Designing a minibinder for an anti-sigma factor antagonist

How does a small protein grip a surface that is partly oily and partly polar? The target, an anti-sigma factor antagonist from Pseudonocardiaceae, offers a mostly helical site where leucines and valines lie among serines, threonines and glutamines. Covering the nonpolar groups releases water, but any polar group buried with them needs a new hydrogen-bond partner.

Target sequence: MMSRMSSAEFQSLSIEVGQGPSGPVLSVRGEVDTVTAPELQAGVEQAMPGSGRVLVVDLSGVTFLSSAGLSVLVQAHQRAGEAGCEVRIVTNASTARVFQLTGLTETLRLFDSADAAREA

Starting binder, 91 residues: SNVLQNIAAEAFDIQIDILEMEDESEALKKAKKVMKKVIKLFVGPQTIKNVKKIIKLMKKVRKEIKKVGDKKIEKKIKKVIKALEKYVANN

All structures and binding outcomes here are computed predictions, not measurements. Each trial mutates the baseline, the best design so far, and is compared with it.

Would the Ile16 to Asn variant outcompete the baseline for the target?

Prediction: No, plausibly it would lose by a wide margin. Ile16, on the binder's first helix, packs against the target's Leu101 and Thr102, whereas Asn makes no steady contact. Other contacts shift, but the likeliest cause is that a polar amide leaves this nonpolar patch poorly covered. Ile16 stays.

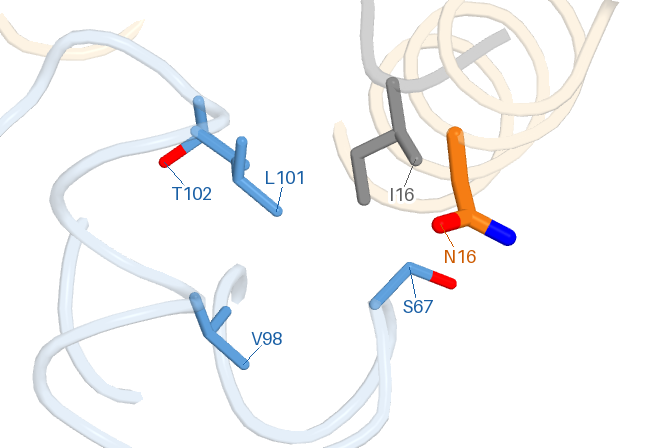
Ile16 to Asn near the target's Val98, Leu101 and Thr102, with the old side chain gray, the new one orange and target residues blue. Here and below, any dashes link polar atoms that lie close in one sampled model; a bond that most other predictions lack is treated as absent in the text.

How does the Val43 to Tyr variant fare against the baseline?

Prediction: It fares far worse. Val43, on the second helix, rests on the target's Val74 and Thr107, and its backbone hydrogen-bonds to Gln78. Tyr keeps all this, reaches the target's Leu104 and adds a hydrogen bond to Thr107. These contacts do not explain the loss, though the ring may be too bulky to sit comfortably. Val43 is retained.

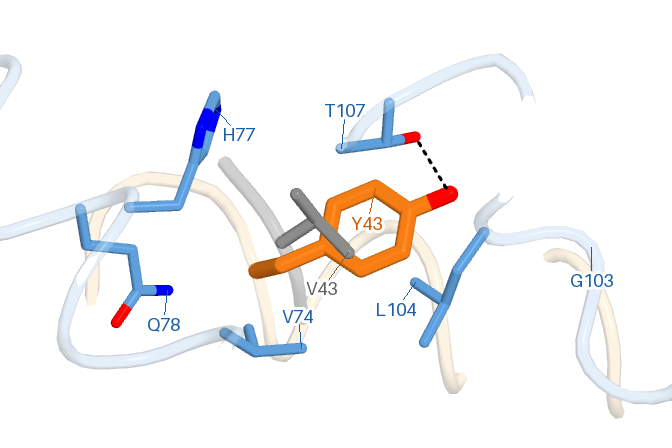
Val43 to Tyr beside the target's Val74, Gln78, Leu104 and Thr107.

Is combining Asn2 to Ser, Gln5 to Ile and Ala83 to Ile a gain or a loss for binding?

Prediction: Seemingly neither; a wash. Ser2 gives up Asn2's hydrogen bond to the target's Gln41. Ile5 loses Gln5's bonds to the target's Gln41 and Gln75 and its packing on Val72, but still lies against Ser71 and Gln75. Position 83, on the fourth helix, makes no steady contact either way. The lost bonds may be worth little, or the mutations may offset one another. None is adopted.

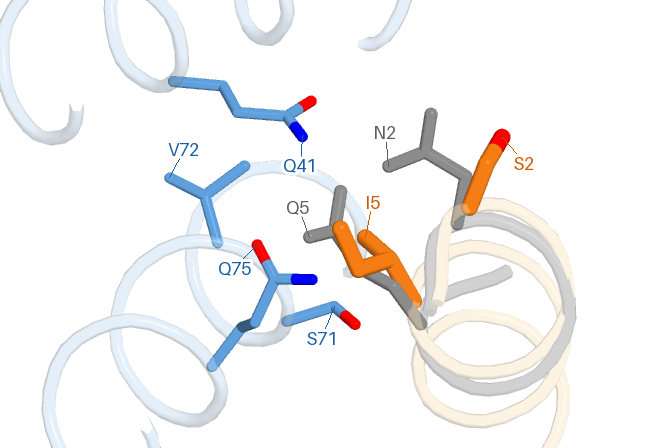
Gln5 to Ile and Asn2 to Ser near the target's Gln41, Ser71, Val72 and Gln75.

Does the variant with Gln5 to Met, Phe12 to Leu and Asp13 to Met show enhanced affinity over the baseline?

Prediction: No, diminished. Along the first helix, Met5 abandons Gln5's hydrogen bonds and shifts to the target's Gln75, Gln78 and Arg79. Leu12 keeps Phe12's packing on the target's Leu70 and Ser71 but loses Val74, and Met13 cannot replace Asp13's hydrogen bond to the target's Ser67. This trial cannot apportion the blame, and the set is dropped.

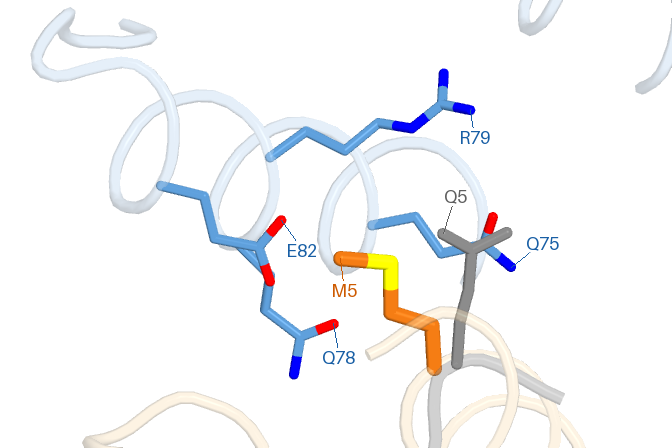
Gln5 to Met near the target's Gln75, Gln78 and Arg79, with the old binder overlaid on the new pose.

Is Phe12 to Leu, on its own, a gain-of-affinity mutation?

Prediction: Yes, affinity improves. Leu12 again leaves the target's Val74, but now touches Ser67 and Thr102 as well as Leu70 and Ser71. The binder's Gln15 gains a hydrogen bond to the target's Thr102 backbone, and the binder's Ile39 and Val43 reach the target's Leu104 and His77, respectively, though a few other contacts lapse. A smaller hydrophobic side chain may let both helices settle better. The previous loss thus probably came from the methionines or the combination. Leu12 joins the baseline.

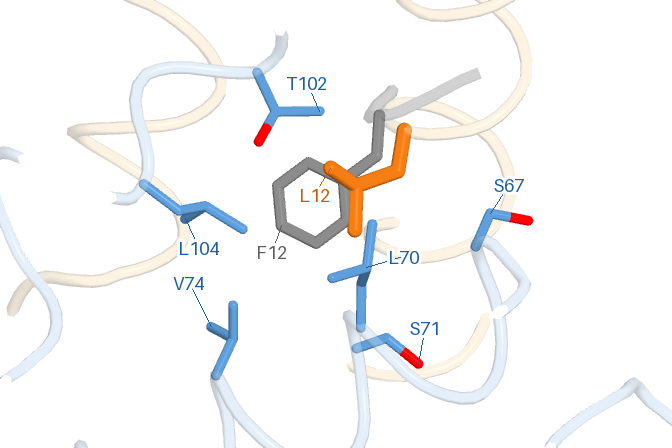
Phe12 to Leu among the target's Ser67, Leu70, Ser71, Val74 and Thr102.

Is Phe42 to Met likely to hurt the interaction?

Prediction: Yes, it likely hurts. Both residues, near the end of the second helix, hydrogen-bond to the target's Gln78 through their backbone, so the contacts offer no explanation. The phenyl ring may support the binder's own structure. Phe42 stays.

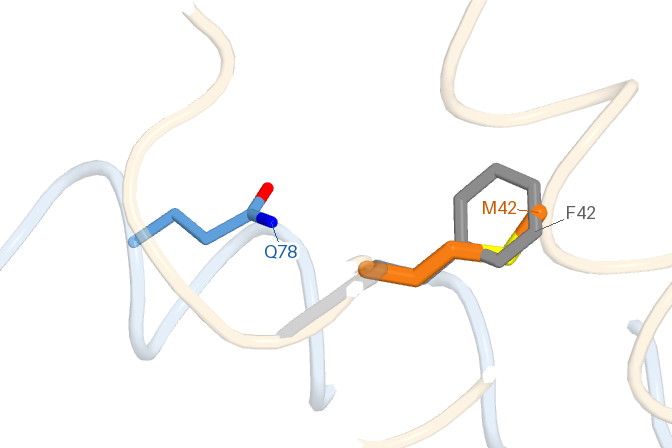
Phe42 to Met near the target's Gln78.

Would the Lys36 to Leu variant outcompete the baseline?

Prediction: No, plausibly it would lose. Lys36, on the second helix, only grazes the target's Leu101, Thr102 and Gly103, and Leu grazes just the latter pair. The binder's Ile16 regains the target's Thr102, but Gln15 loses its hydrogen bond there. This rim position may prefer a long, charged side chain. Lys36 is kept.

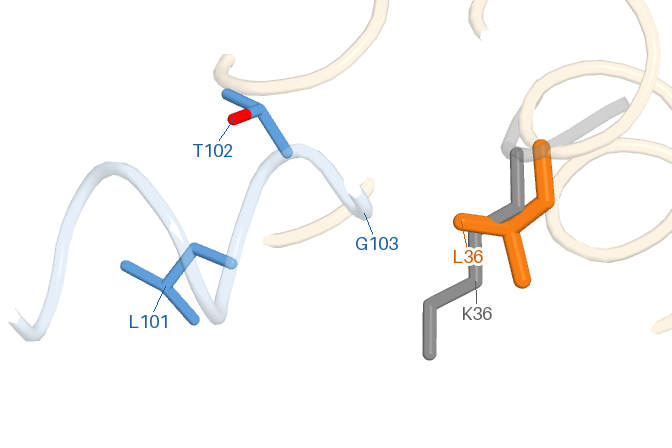
Lys36 to Leu near the target's Leu101, Thr102 and Gly103.

How does the Lys36 to Arg variant fare?

Prediction: It fares about equally. Arg turns glancing contact into a hydrogen bond to the target's Leu101 backbone and a salt bridge with Glu106, while the binder's Val43 loses its bond to the target's Gln78. Keeping the positive charge seems sufficient, and exposed salt bridges often add little because water competes for them. The baseline stands.

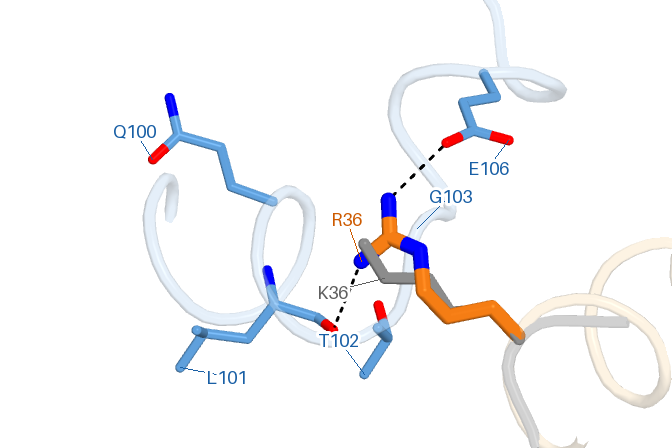
Lys36 to Arg near the target's Leu101 and Glu106.

Is Asp13 to Asn a gain or a loss?

Prediction: Seemingly neither. Asp13 hydrogen-bonds to the target's Ser67, which the neutral Asn only brushes, while the binder's Gln5 recovers a backbone bond to the target's Ser71. Neither the charge nor the Ser67 bond appears essential. Asp13 remains.

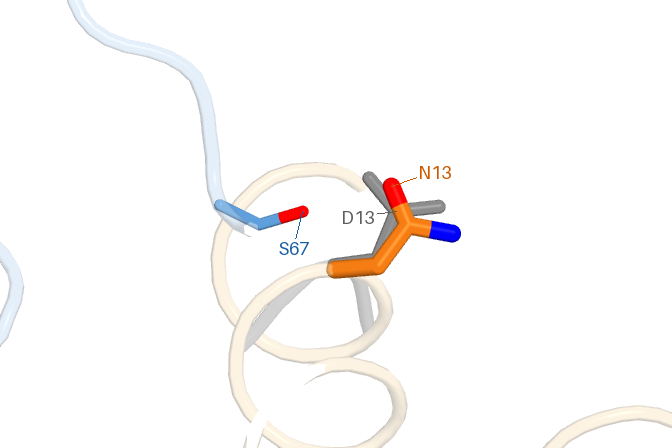
Asp13 to Asn beside the target's Ser67.

Does the Gln15 to Asn variant show enhanced affinity?

Prediction: No, greatly diminished. Gln15, on the first helix, both bonds to the backbone of the target's Thr102 and packs against that residue. Asn, one methylene shorter, keeps the bond but loses the packing. Reach probably matters here, although so small a contact change hardly accounts for the size of the drop. Gln15 is retained.

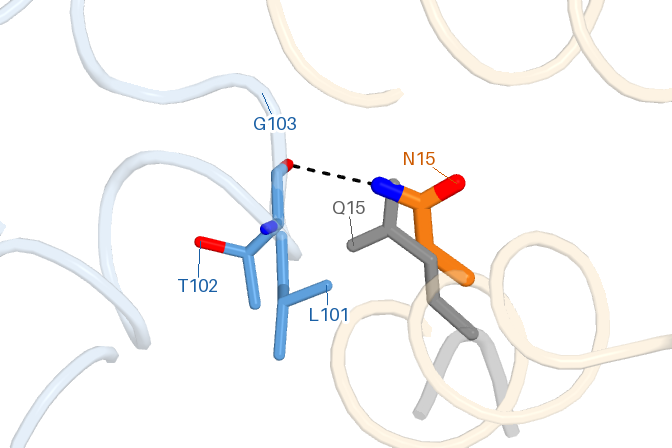
Gln15 to Asn near the target's Leu101, Thr102 and Gly103.

Is Phe42 to Tyr a gain-of-affinity mutation?

Prediction: No, it sharply reduces affinity. The backbone bond to the target's Gln78 survives. The neighboring Val43 leaves the target's His77, while the binder's Ile16 gains the target's Val98 and Thr102, so the contacts give no clear cause. Since Met also loses, the position may need a ring that is wholly nonpolar. Phe42 stays.

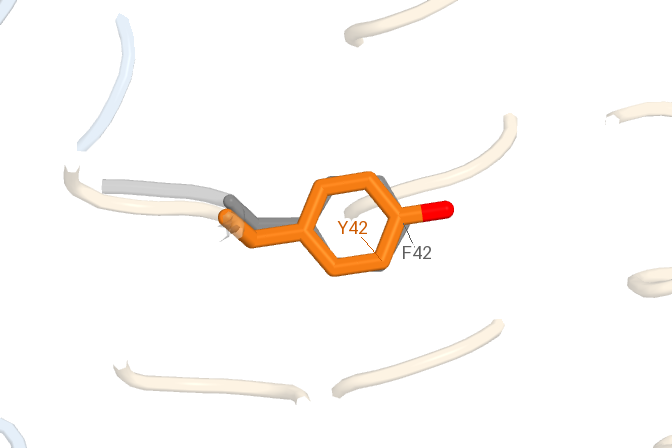
Phe42 to Tyr, with no target residue close enough to be drawn.

Is Ser1 to Thr likely to hurt the interaction?

Prediction: No, the interaction probably stays the same. Ser1, at the binder's loose tip, merely skims the target's Gln75, and Thr makes no steady contact. An extra methyl group presumably matters little so far out. The baseline is unchanged.

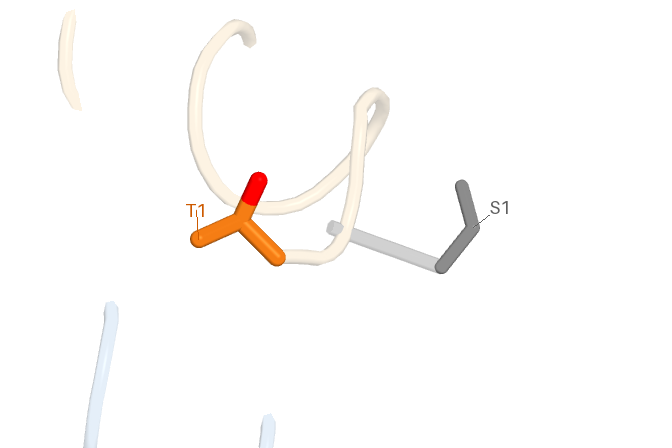
Ser1 to Thr, with the old binder overlaid on the new pose and no target residue close enough to be drawn.

Would the Asp13 to Glu variant outcompete the baseline?

Prediction: Plausibly not; they look evenly matched. Glu keeps the charge but trades the hydrogen bond to the target's Ser67 for a faint touch. As with Asn, losing that bond seems to cost little. Asp13 is kept.

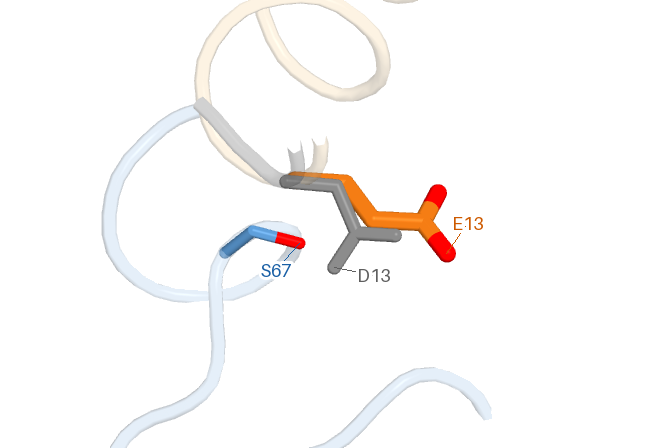
Asp13 to Glu beside the target's Ser67.

How does the Leu19 to Gln variant fare?

Prediction: It fares better. Both side chains, farther along the first helix, pack on the target's Leu101. The binder's Ile16 now covers the target's Val98 and Thr102, and Asn2 regains its bond to the target's Gln41, although Gln15 loses its bond to the Thr102 backbone. Gln may suit an interface edge, lending its methylenes to packing while its amide faces water. Gln19 enters the baseline.

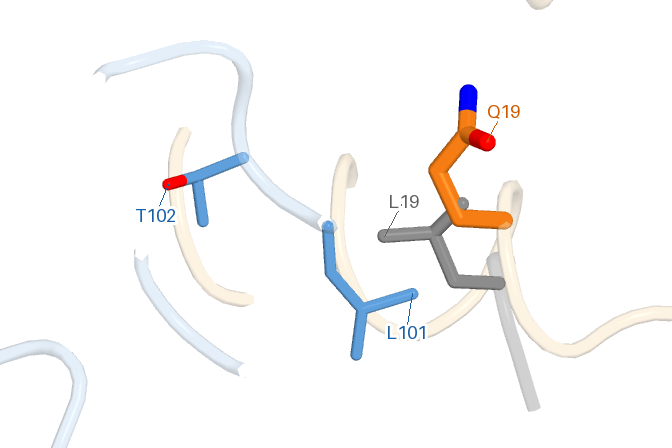
Leu19 to Gln near the target's Leu101 and Thr102.

Is combining Ala9 to Gly, Ile16 to Glu and Glu20 to Arg a gain or a loss?

Prediction: Seemingly a large loss, with no reliable bound arrangement from which to read new contacts. In the baseline, Ala9 makes a backbone hydrogen bond with the target's Ser67, while Ile16 packs on the target's Val98 and Thr102, and Glu20 on its Leu101. Gly can loosen a helix, Glu puts charge on a nonpolar patch, and Arg reverses a charge. Any could contribute, and all are discarded.

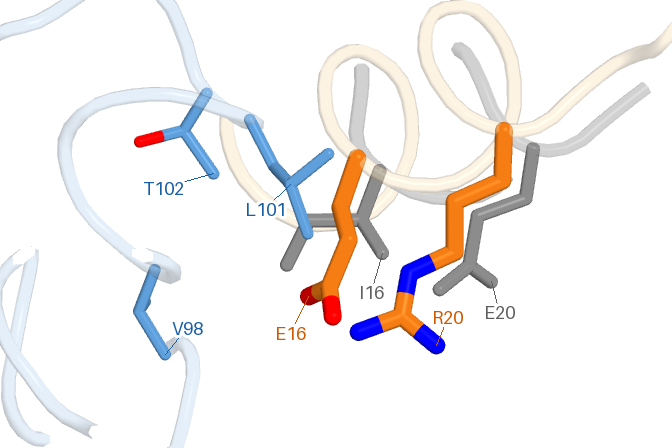
Ile16 to Glu and Glu20 to Arg near the target's Val98, Leu101 and Thr102.

Does the variant with Gln5 to Leu, Asn6 to Lys and Ala8 to Val show enhanced affinity?

Prediction: Yes, enhanced. Leu5 forgoes Gln5's hydrogen bonds to the target's Gln41 and Gln75, keeps the packing on Ser71 and Gln75, and adds Val72 and a backbone bond to Ser71. Val8 packs on the target's Ser71, which Ala scarcely reached. Position 6 has no steady contact before or after. Broader nonpolar cover plausibly helps, but no single mutation can take the credit. All three are carried forward.

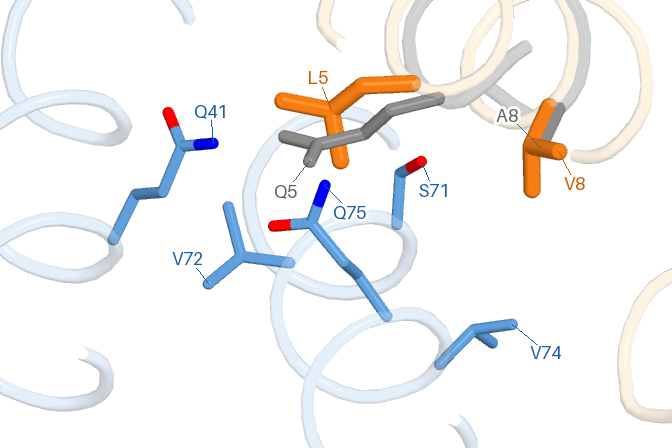
Gln5 to Leu and Ala8 to Val near the target's Ser71, Val72 and Gln75.

Which design is best overall? It is this one, with Leu5, Lys6, Val8, Leu12 and Gln19. Its modelled interface is confident, and it is predicted to bind far better than the starting design.

Final sequence: SNVLLKIVAEALDIQIDIQEMEDESEALKKAKKVMKKVIKLFVGPQTIKNVKKIIKLMKKVRKEIKKVGDKKIEKKIKKVIKALEKYVANN

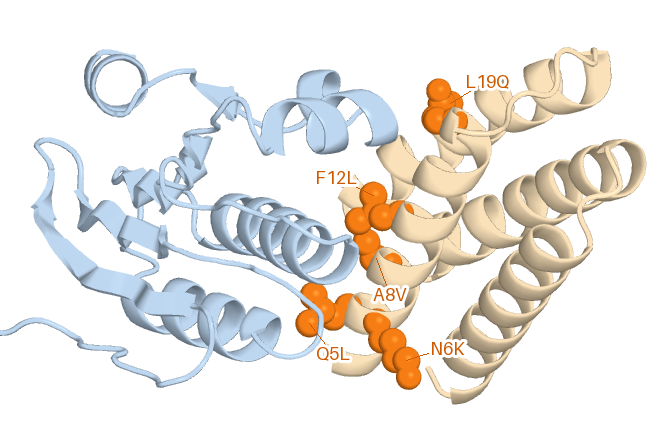
The whole final complex, with the target pale blue, the binder pale orange and side chains that differ from the start as orange spheres.

What does this target want from a binder? The predictions favor an aliphatic stripe along the first helix: Leu12 against the target's Leu70, Ser71 and Thr102, Ile16 over its Val98 and Thr102, and, tested only together with Lys6, Leu5 and Val8 around its Ser71. They favor glutamine at binder positions 15 and 19, beside the target's Leu101 and Thr102. On the second helix they prefer Phe42, a compact Val43 and a positive charge at 36, with the backbone of binder residues 42 to 44 bonding to the target's Gln78. Binder positions 1 and 13 tolerate conservative changes.

The predictions argue against a polar residue at binder position 16, a shortened side chain at 15, Leu at 36, Met or Tyr at 42, and Tyr at 43. On this surface, well-fitted packing appears to count for more than extra hydrogen bonds.